Target, a DUF3253 domain-containing protein from Pseudomonadota (possibly one domain of the full protein): MIDSDPIDRISAAIMDYLAIRPQAADSLEGIHHWWINWAGQEAPLEMTQLALESLAAKGQLQVRLLAGREIWSRAPAKQG

Starting binder, an antibody Fv: VH: QVQLKQSGPGLVQPSQSLSITCTVSGFSLAYNKVHWVRQSPGKGLEWLGVIDLAGVKFYNTPFTSRLSINKDNSKSQVFFKMNSLQSNDTAIYYCARQRMLLIGVLDYWGQGTLVTVSA VL: DILLTQSPVILSVSPGERVSFSCRASQSIDGNLHWYQQRTNGSPRLLIKYATTLADGIPSRFSGSGSGTDFTLSINSVESEDIADYYCQQSWELPLTFGAGTKLELK

Modelled complex:
Amino acid sequence: MIDSDPIDRISAAIMDYLAIRPQAADSLEGIHHWWINWAGQEAPLEMTQLALESLAAKGQLQVRLLAGREIWSRAPAKQG
Amino acid sequence: QVQLKQSGPGLVQPSQSLSITCTVSGFSLAYNKVHWVRQSPGKGLEWLGVIDLAGVKFYNTPFTSRLSINKDNSKSQVFFKMNSLQSNDTAIYYCARQRMLLIGVLDYWGQGTLVTVSA
Amino acid sequence: DILLTQSPVILSVSPGERVSFSCRASQSIDGNLHWYQQRTNGSPRLLIKYATTLADGIPSRFSGSGSGTDFTLSINSVESEDIADYYCQQSWELPLTFGAGTKLELK
């Protein structure tokens, strides 16, 4: 059993990518393959989806359905 | 075995609220989304909204002011509430499951709840 | 919103015949089109997902084809249990939308 939650590690990788590229947006598959450095230990795609959903629930990401795909990006600043 | 079971049928007076509970079994609300769809003679099948894995909600535009979808993962329940019903809201209301990653695919449906709004 | 137009309204066939159902989208939706069966007093049942992929537990006599705007559901040899209404639904964008349905009846 690993010592840290895989979802937490994936979430951190996503937010690290966005810290460098704050305007980036992509689908689950794009984020999974291009935003995360797996270092030979690629998790199932489902784990990346759970991480994205967790970040959205915390208000850090937003999602839109565009052309049959969910597109994830940094959440906008709060609006009153 | 995947199942969505809805609370029973209802007669609703105009301007009152509708509440339906969808109790799911055979899958987890942490890994599956639940959509709500109604079916009426006038409008056919009409998508109402969805609650996603993390509890974020998206509603069809005409219903945003009067629709509320919530869930309790530990009880395996999704709660549908619609306010200010009128006679044209008479329909069969369904909850339906979407598996993670099968965007917009509704693979299992509840038995439906007939809601009649008196004239 | 994306309009899905189904035709014909009613299909009447004899048992064992091949039947096809048409669904046309008001804009390209690539393969984001799904088919449902609804028997009298029943709930919708997923038949085909993503235009061509048979859902779990659906008999192989059902098939789907098409992409873009024009989609077809086919039953290669109609059985009596196939008497139902058939609906298409798109998942290209929210709101999800459905066609008005095609009723299948036996002669």

The site has a helical side, which includes Glu46, Gln49, Leu50, Glu53, Ala56 and Ala57, and a side built from strands, which carry Val63, Leu65 and Glu70, with Ala67 and Gly68 in the connecting loop. Target residues have no prefix here, while H: and L: mark the antibody's heavy and light chains, each numbered sequentially rather than by an antibody scheme. All structures and outcomes come from a prediction model, and real binding may differ.

At the start, H:Met100 and H:Leu101 of CDR-H3 lie against the helical side, with H:Tyr31 on Leu50, while H:Ile103 reaches Arg69 and Glu70. H:Lys33 forms salt bridges with Glu53 and Glu70, and H:Asp52, H:Leu53 and H:Ala54 gather around Glu53. The light chain meets the loop and Leu65 through CDR-L3. Each variant is compared with the parent sequence, meaning the best design up to that point.

The first variant, L:Leu94→Asp, is a much poorer predicted binder. In the parent sequence this CDR-L3 leucine rests against Leu65, a simple hydrophobic pairing. Aspartate is shorter and charged, and holding a carboxylate against a leucine would cost it water with nothing gained in return. That is a plausible explanation, though the model cannot place this variant reliably, so its new contacts are unknown.

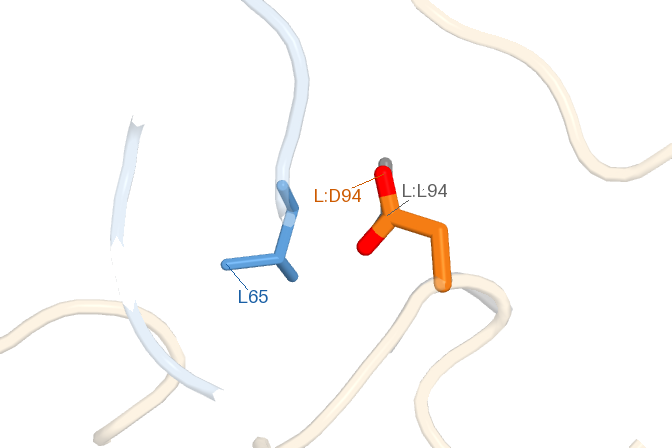
L:Leu94→Asp beside Leu65, overlaid on the parent's pose, with the old side chain in gray, the new one in orange and target residues in blue. In every panel, a dashed line is a polar contact in that particular model; the description keeps to bonds found in a majority of the models.

With H:Ile103→His and L:Asn32→Asp together, computed binding drops sharply. The isoleucine, in CDR-H3, had lain along Arg69 and Glu70, and the asparagine, in CDR-L1, only grazed Ala67 and Gly68. Histidine puts a polar ring in place of a branched hydrocarbon, and aspartate brings a negative charge toward an already acidic site. Either could be costly, and no dependable pose emerges to help distinguish them.

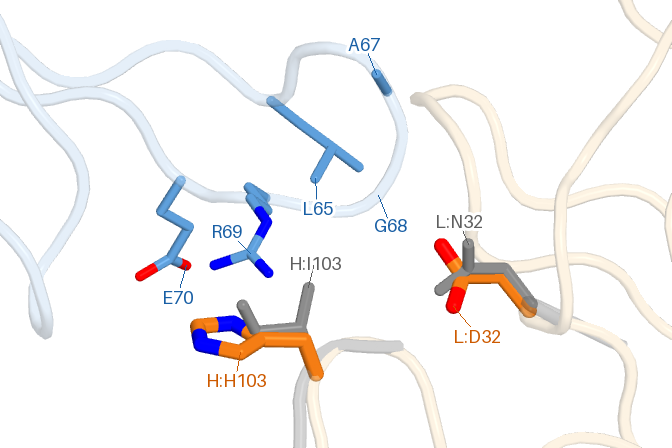
H:Ile103→His and L:Asn32→Asp superimposed on the parent's pose, with Leu65 and the stretch from Ala67 to Glu70.

Pairing H:Arg99→Asp with L:Trp92→Tyr lowers predicted affinity. H:Arg99, in CDR-H3, has no lasting contact with the target, whereas L:Trp92, in CDR-L3, leans on Ala67 and hydrogen-bonds backbone to backbone with Ala67 and Gly68. The variant's placement is uncertain. Tyrosine could in principle keep those bonds, so I suspect the charge reversal, which makes the antibody more negative opposite a cluster of glutamates, but the pair does not isolate it.

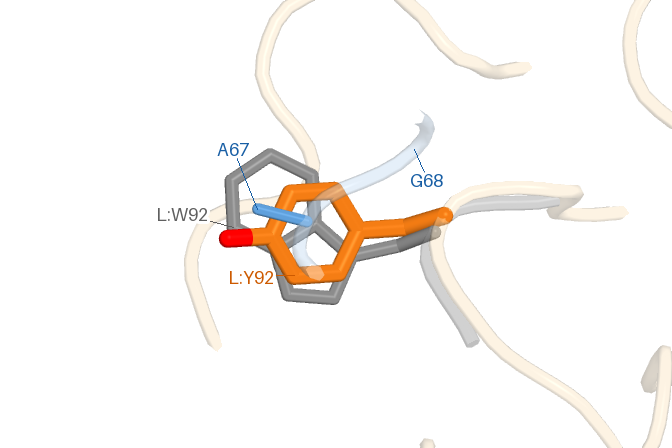
L:Trp92→Tyr near Ala67 and Gly68, laid onto the parent's pose.

The modelled interaction gets weaker with H:Leu53→Asp and H:Phe58→Met, both in CDR-H2. The leucine had rested against Glu53, and the phenylalanine just brushed Val63. An aspartate here would set one carboxylate beside another, and methionine trades a rigid ring for a flexible chain. Repulsion is a reasonable guess, although the model settles on no clear arrangement for the pair.

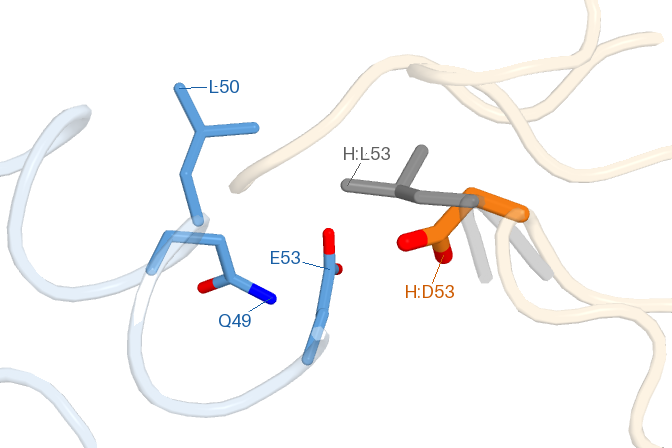
H:Leu53→Asp with the target's Gln49, Leu50 and Glu53.

Combining H:Ile103→His with L:Leu94→Tyr gives a poorer predicted binder. Both mutations replace aliphatic side chains facing the strand side, one at Arg69 and Glu70 and the other at Leu65, with more polar aromatic rings. The binding mode is again unresolved. Histidine at H:103 has now appeared in two losing variants, but with a partner each time, so its own cost remains unknown.

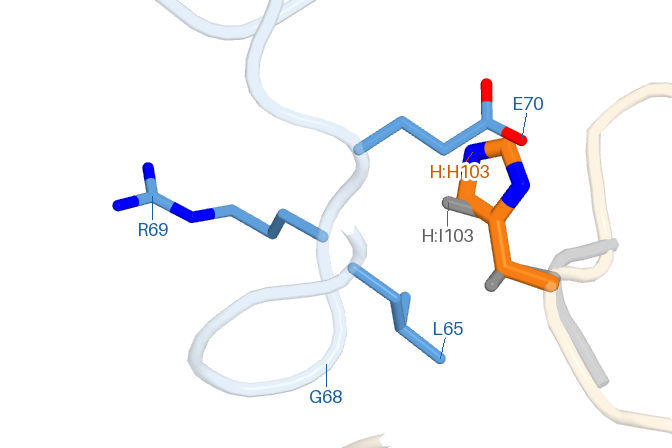
H:Ile103→His with Leu65, Gly68, Arg69 and Glu70.

Computed binding goes down for H:Leu53→Tyr with L:Ser91→Ala. Tyrosine asks for more room beside Glu53 than leucine does, while alanine removes a hydroxyl from a CDR-L3 residue that only skims Leu65 and Gly68. Crowding against the helix is possible, but without a trustworthy pose I cannot tell which change matters. The starting design is still the parent sequence.

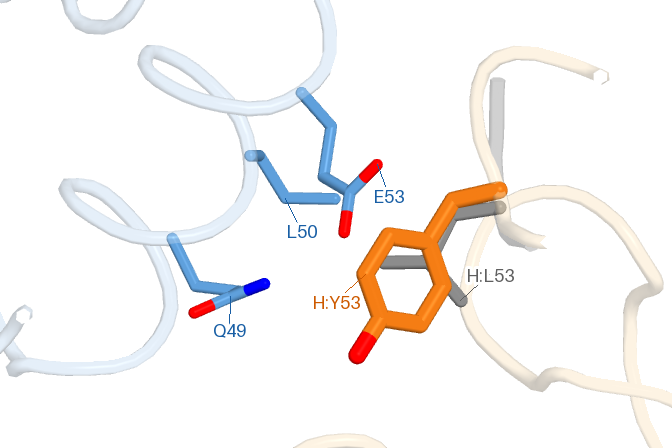
H:Leu53→Tyr near Gln49, Leu50 and Glu53, overlaid on the parent's pose.

The single mutation H:Asp52→Asn makes the modelled interaction much stronger. The aspartate, in CDR-H2, sat against Glu53, with the two negative charges close together. Asparagine is nearly the same size and shape but neutral, and it makes only glancing contact with Glu53. Since the gain comes with less contact, relief of charge repulsion is the natural reading. This variant becomes the parent sequence.

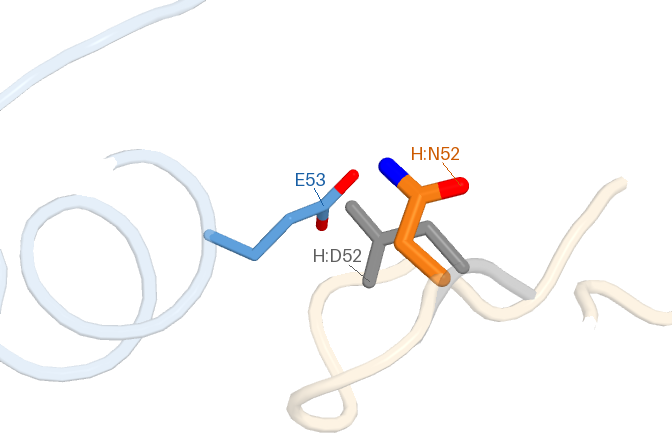
H:Asp52→Asn beside the target's Glu53.

After L:Trp92→Asn, predicted affinity is essentially unchanged. The small amide keeps the contact with Ala67, and the backbone hydrogen bonds to Ala67 and Gly68 persist. This position seems to hold the loop mainly through its main chain, which would explain why a whole indole ring can go with so little effect. The mutation is not carried forward.

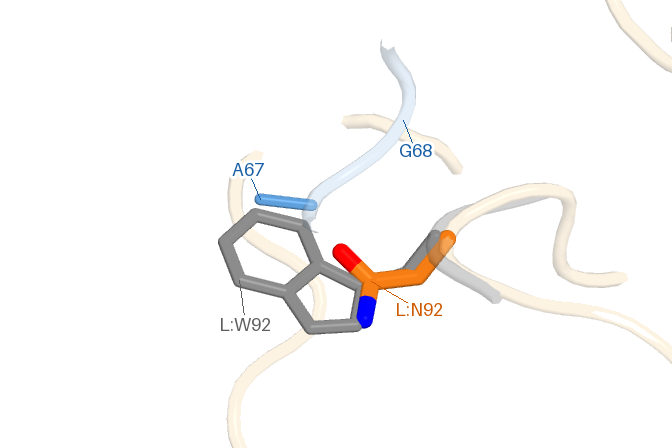
L:Trp92→Asn with Ala67 and Gly68.

H:Asn52→Gly together with L:Trp92→Tyr yields a better predicted binder. Glycine, like asparagine, has only marginal contact with Glu53, and tyrosine reproduces the tryptophan's backbone bonds and its contact with Ala67. The contacts therefore do not explain the gain. Glycine might give CDR-H2 more freedom, but neither mutation can be credited alone. Tyrosine at L:92 is evidently compatible with this interface, which adds to my suspicion of H:Arg99→Asp earlier. Both mutations enter the parent sequence.

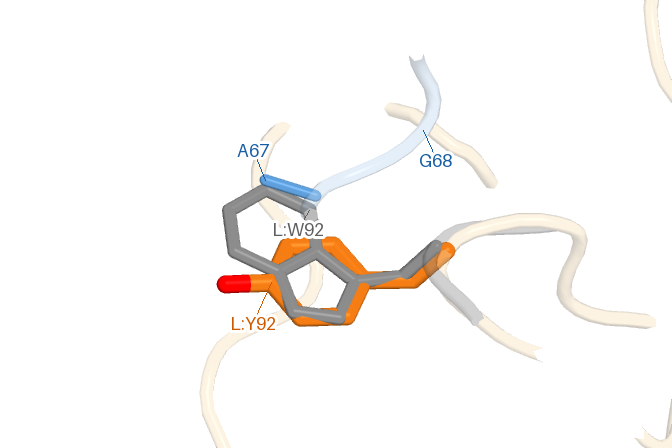
L:Trp92→Tyr against Ala67 and Gly68.

Predicted affinity is lower with H:Val56→Ile and L:Asn32→Asp. The CDR-H2 valine sits on the target's Ala56 and Ala57, and isoleucine keeps those contacts while extending to Glu53. The aspartate stays at the fringe of Ala67 and Gly68, as the asparagine did. Added contact is thus no guarantee of improvement. The extra carbon may crowd Glu53, or the new negative charge may be unwelcome; the contacts do not decide between them.

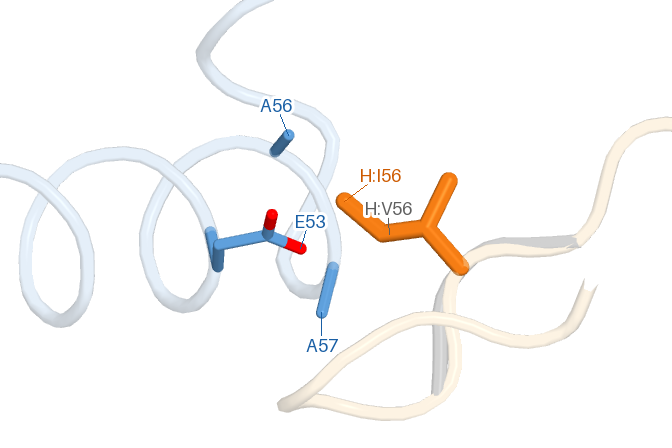
H:Val56→Ile with the target's Glu53, Ala56 and Ala57.

For H:Leu53→Glu with H:Leu101→Pro, computed binding falls steeply. The glutamate still lies against Glu53, but now brings a like charge to it. Proline gives up the leucine's contacts with Glu46 and Gln49 and finds no steady replacement. The disturbance also spreads, as H:Lys33 loses its salt bridge to Glu70 and H:Ile103 comes away from Leu65 and Arg69. Repulsion and a reshaped CDR-H3 could both contribute, in unknown shares.

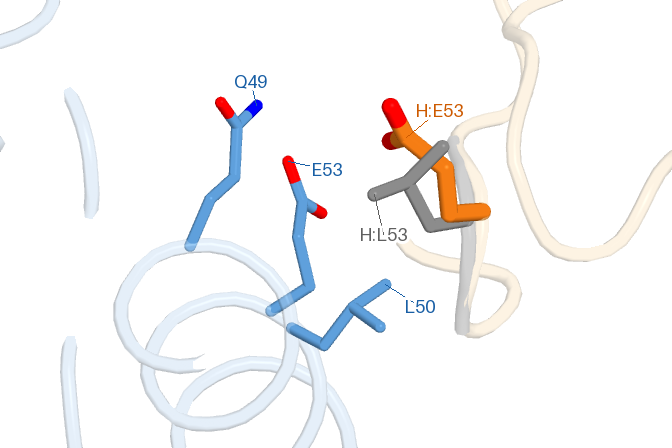
H:Leu53→Glu with Gln49, Leu50 and Glu53.

Introducing H:Lys33→Arg and H:Gly52→Arg makes the modelled interaction stronger. At H:33, in CDR-H1, arginine preserves the lysine's salt bridges with Glu53 and Glu70. At H:52, where glycine hardly reached the target, arginine lies along Glu53 and bridges to the same glutamates. H:Ile103 loses its contact with Arg69, yet the balance is favorable. The new salt bridges are the likeliest source of the gain, in keeping with the benefit of removing the negative charge at H:52, although neither arginine is tested alone. Both are carried forward.

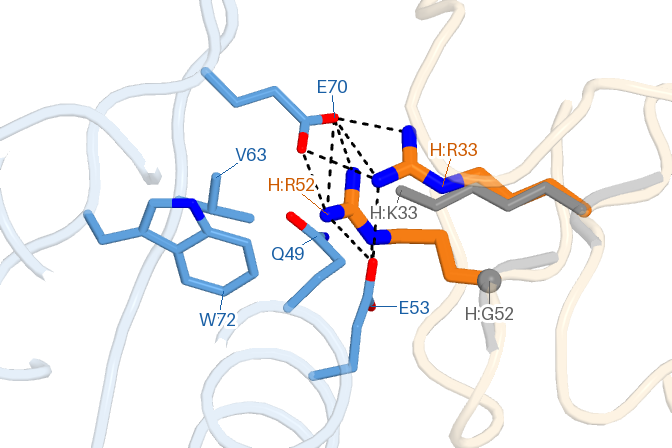
H:Lys33→Arg and H:Gly52→Arg among Gln49, Glu53, Val63, Glu70 and Trp72.

The variant carrying H:Leu53→Phe and L:Leu94→Trp has far lower predicted affinity. Phenylalanine spreads from Glu53 onto Gln49 and Leu50, and tryptophan remains on Leu65. On contacts alone this would look harmless or even helpful, so they do not account for the loss. The larger rings may fit poorly in spaces suited to leucine, which would agree with the earlier tyrosine variants at both positions, though those also came in pairs.

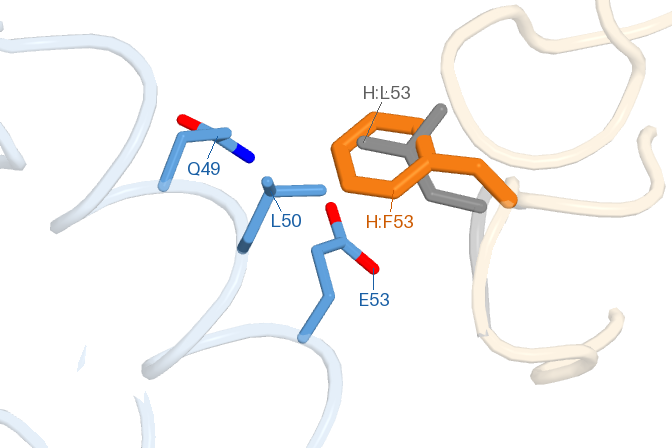
H:Leu53→Phe beside Gln49, Leu50 and Glu53.

With H:Phe58→His, computed binding stays about level. In the current parent sequence the phenylalanine rests on Val63, whereas histidine makes only slight contact with it. Loosening this hydrophobic pairing costs little, which suggests that it is a minor part of the interface. The parent sequence keeps phenylalanine.

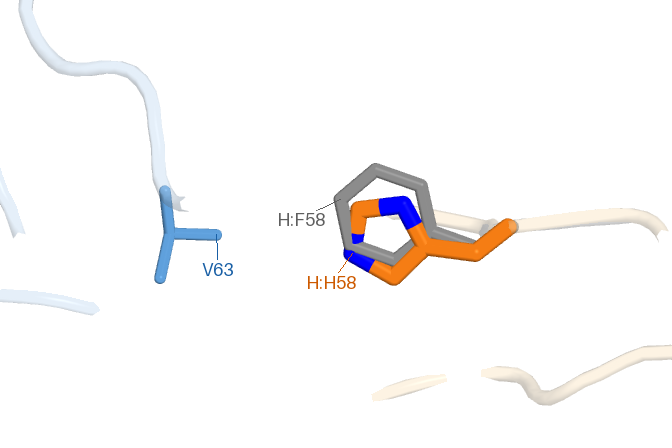
H:Phe58→His next to Val63.

L:Tyr92→Phe is neither a better nor a poorer predicted binder to any clear degree. Removing the hydroxyl leaves the contact with Ala67 and the backbone bonds to Ala67 and Gly68 intact. As with asparagine, the side chain changes and the main-chain pairing carries on. Tyrosine stays.

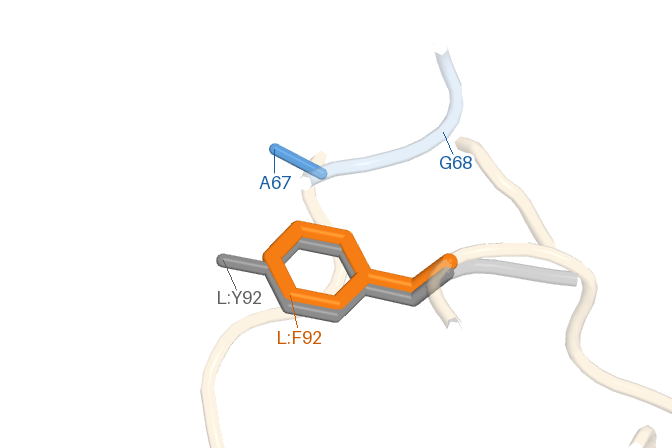
L:Tyr92→Phe with Ala67 and Gly68.

On its own, H:Leu53→Lys makes the modelled interaction much weaker. A positive charge near Glu53 might seem attractive, but the lysine lies against Leu50 and Glu53 without forming a salt bridge. Meanwhile H:Arg52 and H:Ala54 both lose their close packing against Glu53. Every variant replacing H:Leu53, whether with an acidic, aromatic or basic residue, has lost ground, and this one isolates the position. I infer that leucine's size and nonpolar shape help seat CDR-H2 on the helix.

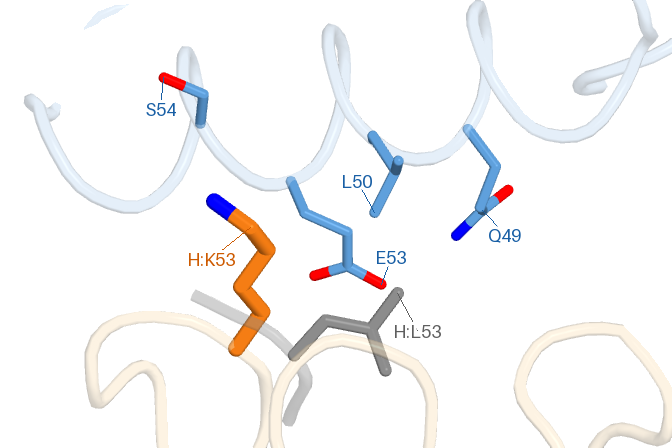
H:Leu53→Lys with Gln49, Leu50, Glu53 and Ser54.

The best design overall is the one that gained the pair of arginines. It differs from the start by H:Lys33→Arg, H:Asp52→Arg and L:Trp92→Tyr, is a far better predicted binder, and has a confidently modelled interface.

Its sequence: VH: QVQLKQSGPGLVQPSQSLSITCTVSGFSLAYNRVHWVRQSPGKGLEWLGVIRLAGVKFYNTPFTSRLSINKDNSKSQVFFKMNSLQSNDTAIYYCARQRMLLIGVLDYWGQGTLVTVSA VL: DILLTQSPVILSVSPGERVSFSCRASQSIDGNLHWYQQRTNGSPRLLIKYATTLADGIPSRFSGSGSGTDFTLSINSVESEDIADYYCQQSYELPLTFGAGTKLELK

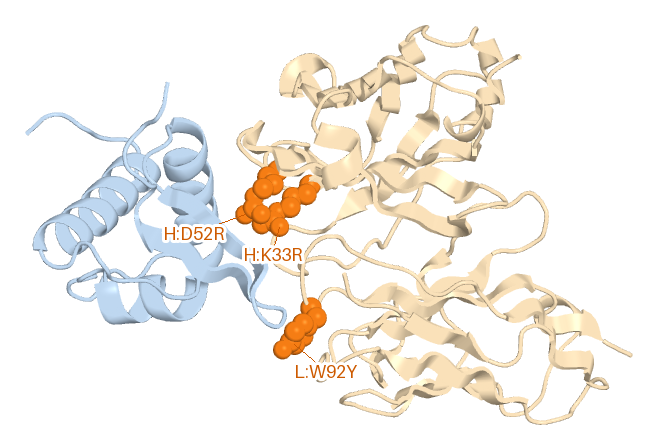
The whole final complex, with the target in pale blue, the binder in pale orange and the side chains that differ from the start as orange spheres.

What the predictions favor against this target is, above all, charge that complements Glu53 and Glu70. Neutralizing H:52 brings a large predicted gain, and the best design has arginines at H:33 and H:52, each reaching both glutamates. Placement matters, since lysine next door at H:53 is strongly disfavored.

Around that charged center, the predictions favor keeping moderately sized nonpolar side chains: H:Leu53 against Glu53, L:Leu94 against Leu65 and, on the less direct evidence of paired mutations, H:Val56, H:Leu101 and H:Ile103. H:Tyr31, H:Ala54 and H:Met100 also line the helix but are never varied. L:92 needs its backbone paired with Ala67 and Gly68, and tolerates tryptophan, tyrosine, phenylalanine or asparagine, while H:58 accepts phenylalanine or histidine.

The main thing to avoid is added negative charge, as every variant introducing aspartate or glutamate is a poorer predicted binder. Aromatic rings at H:53 or L:94, and proline at H:101, also appear only in losing combinations and are best left out.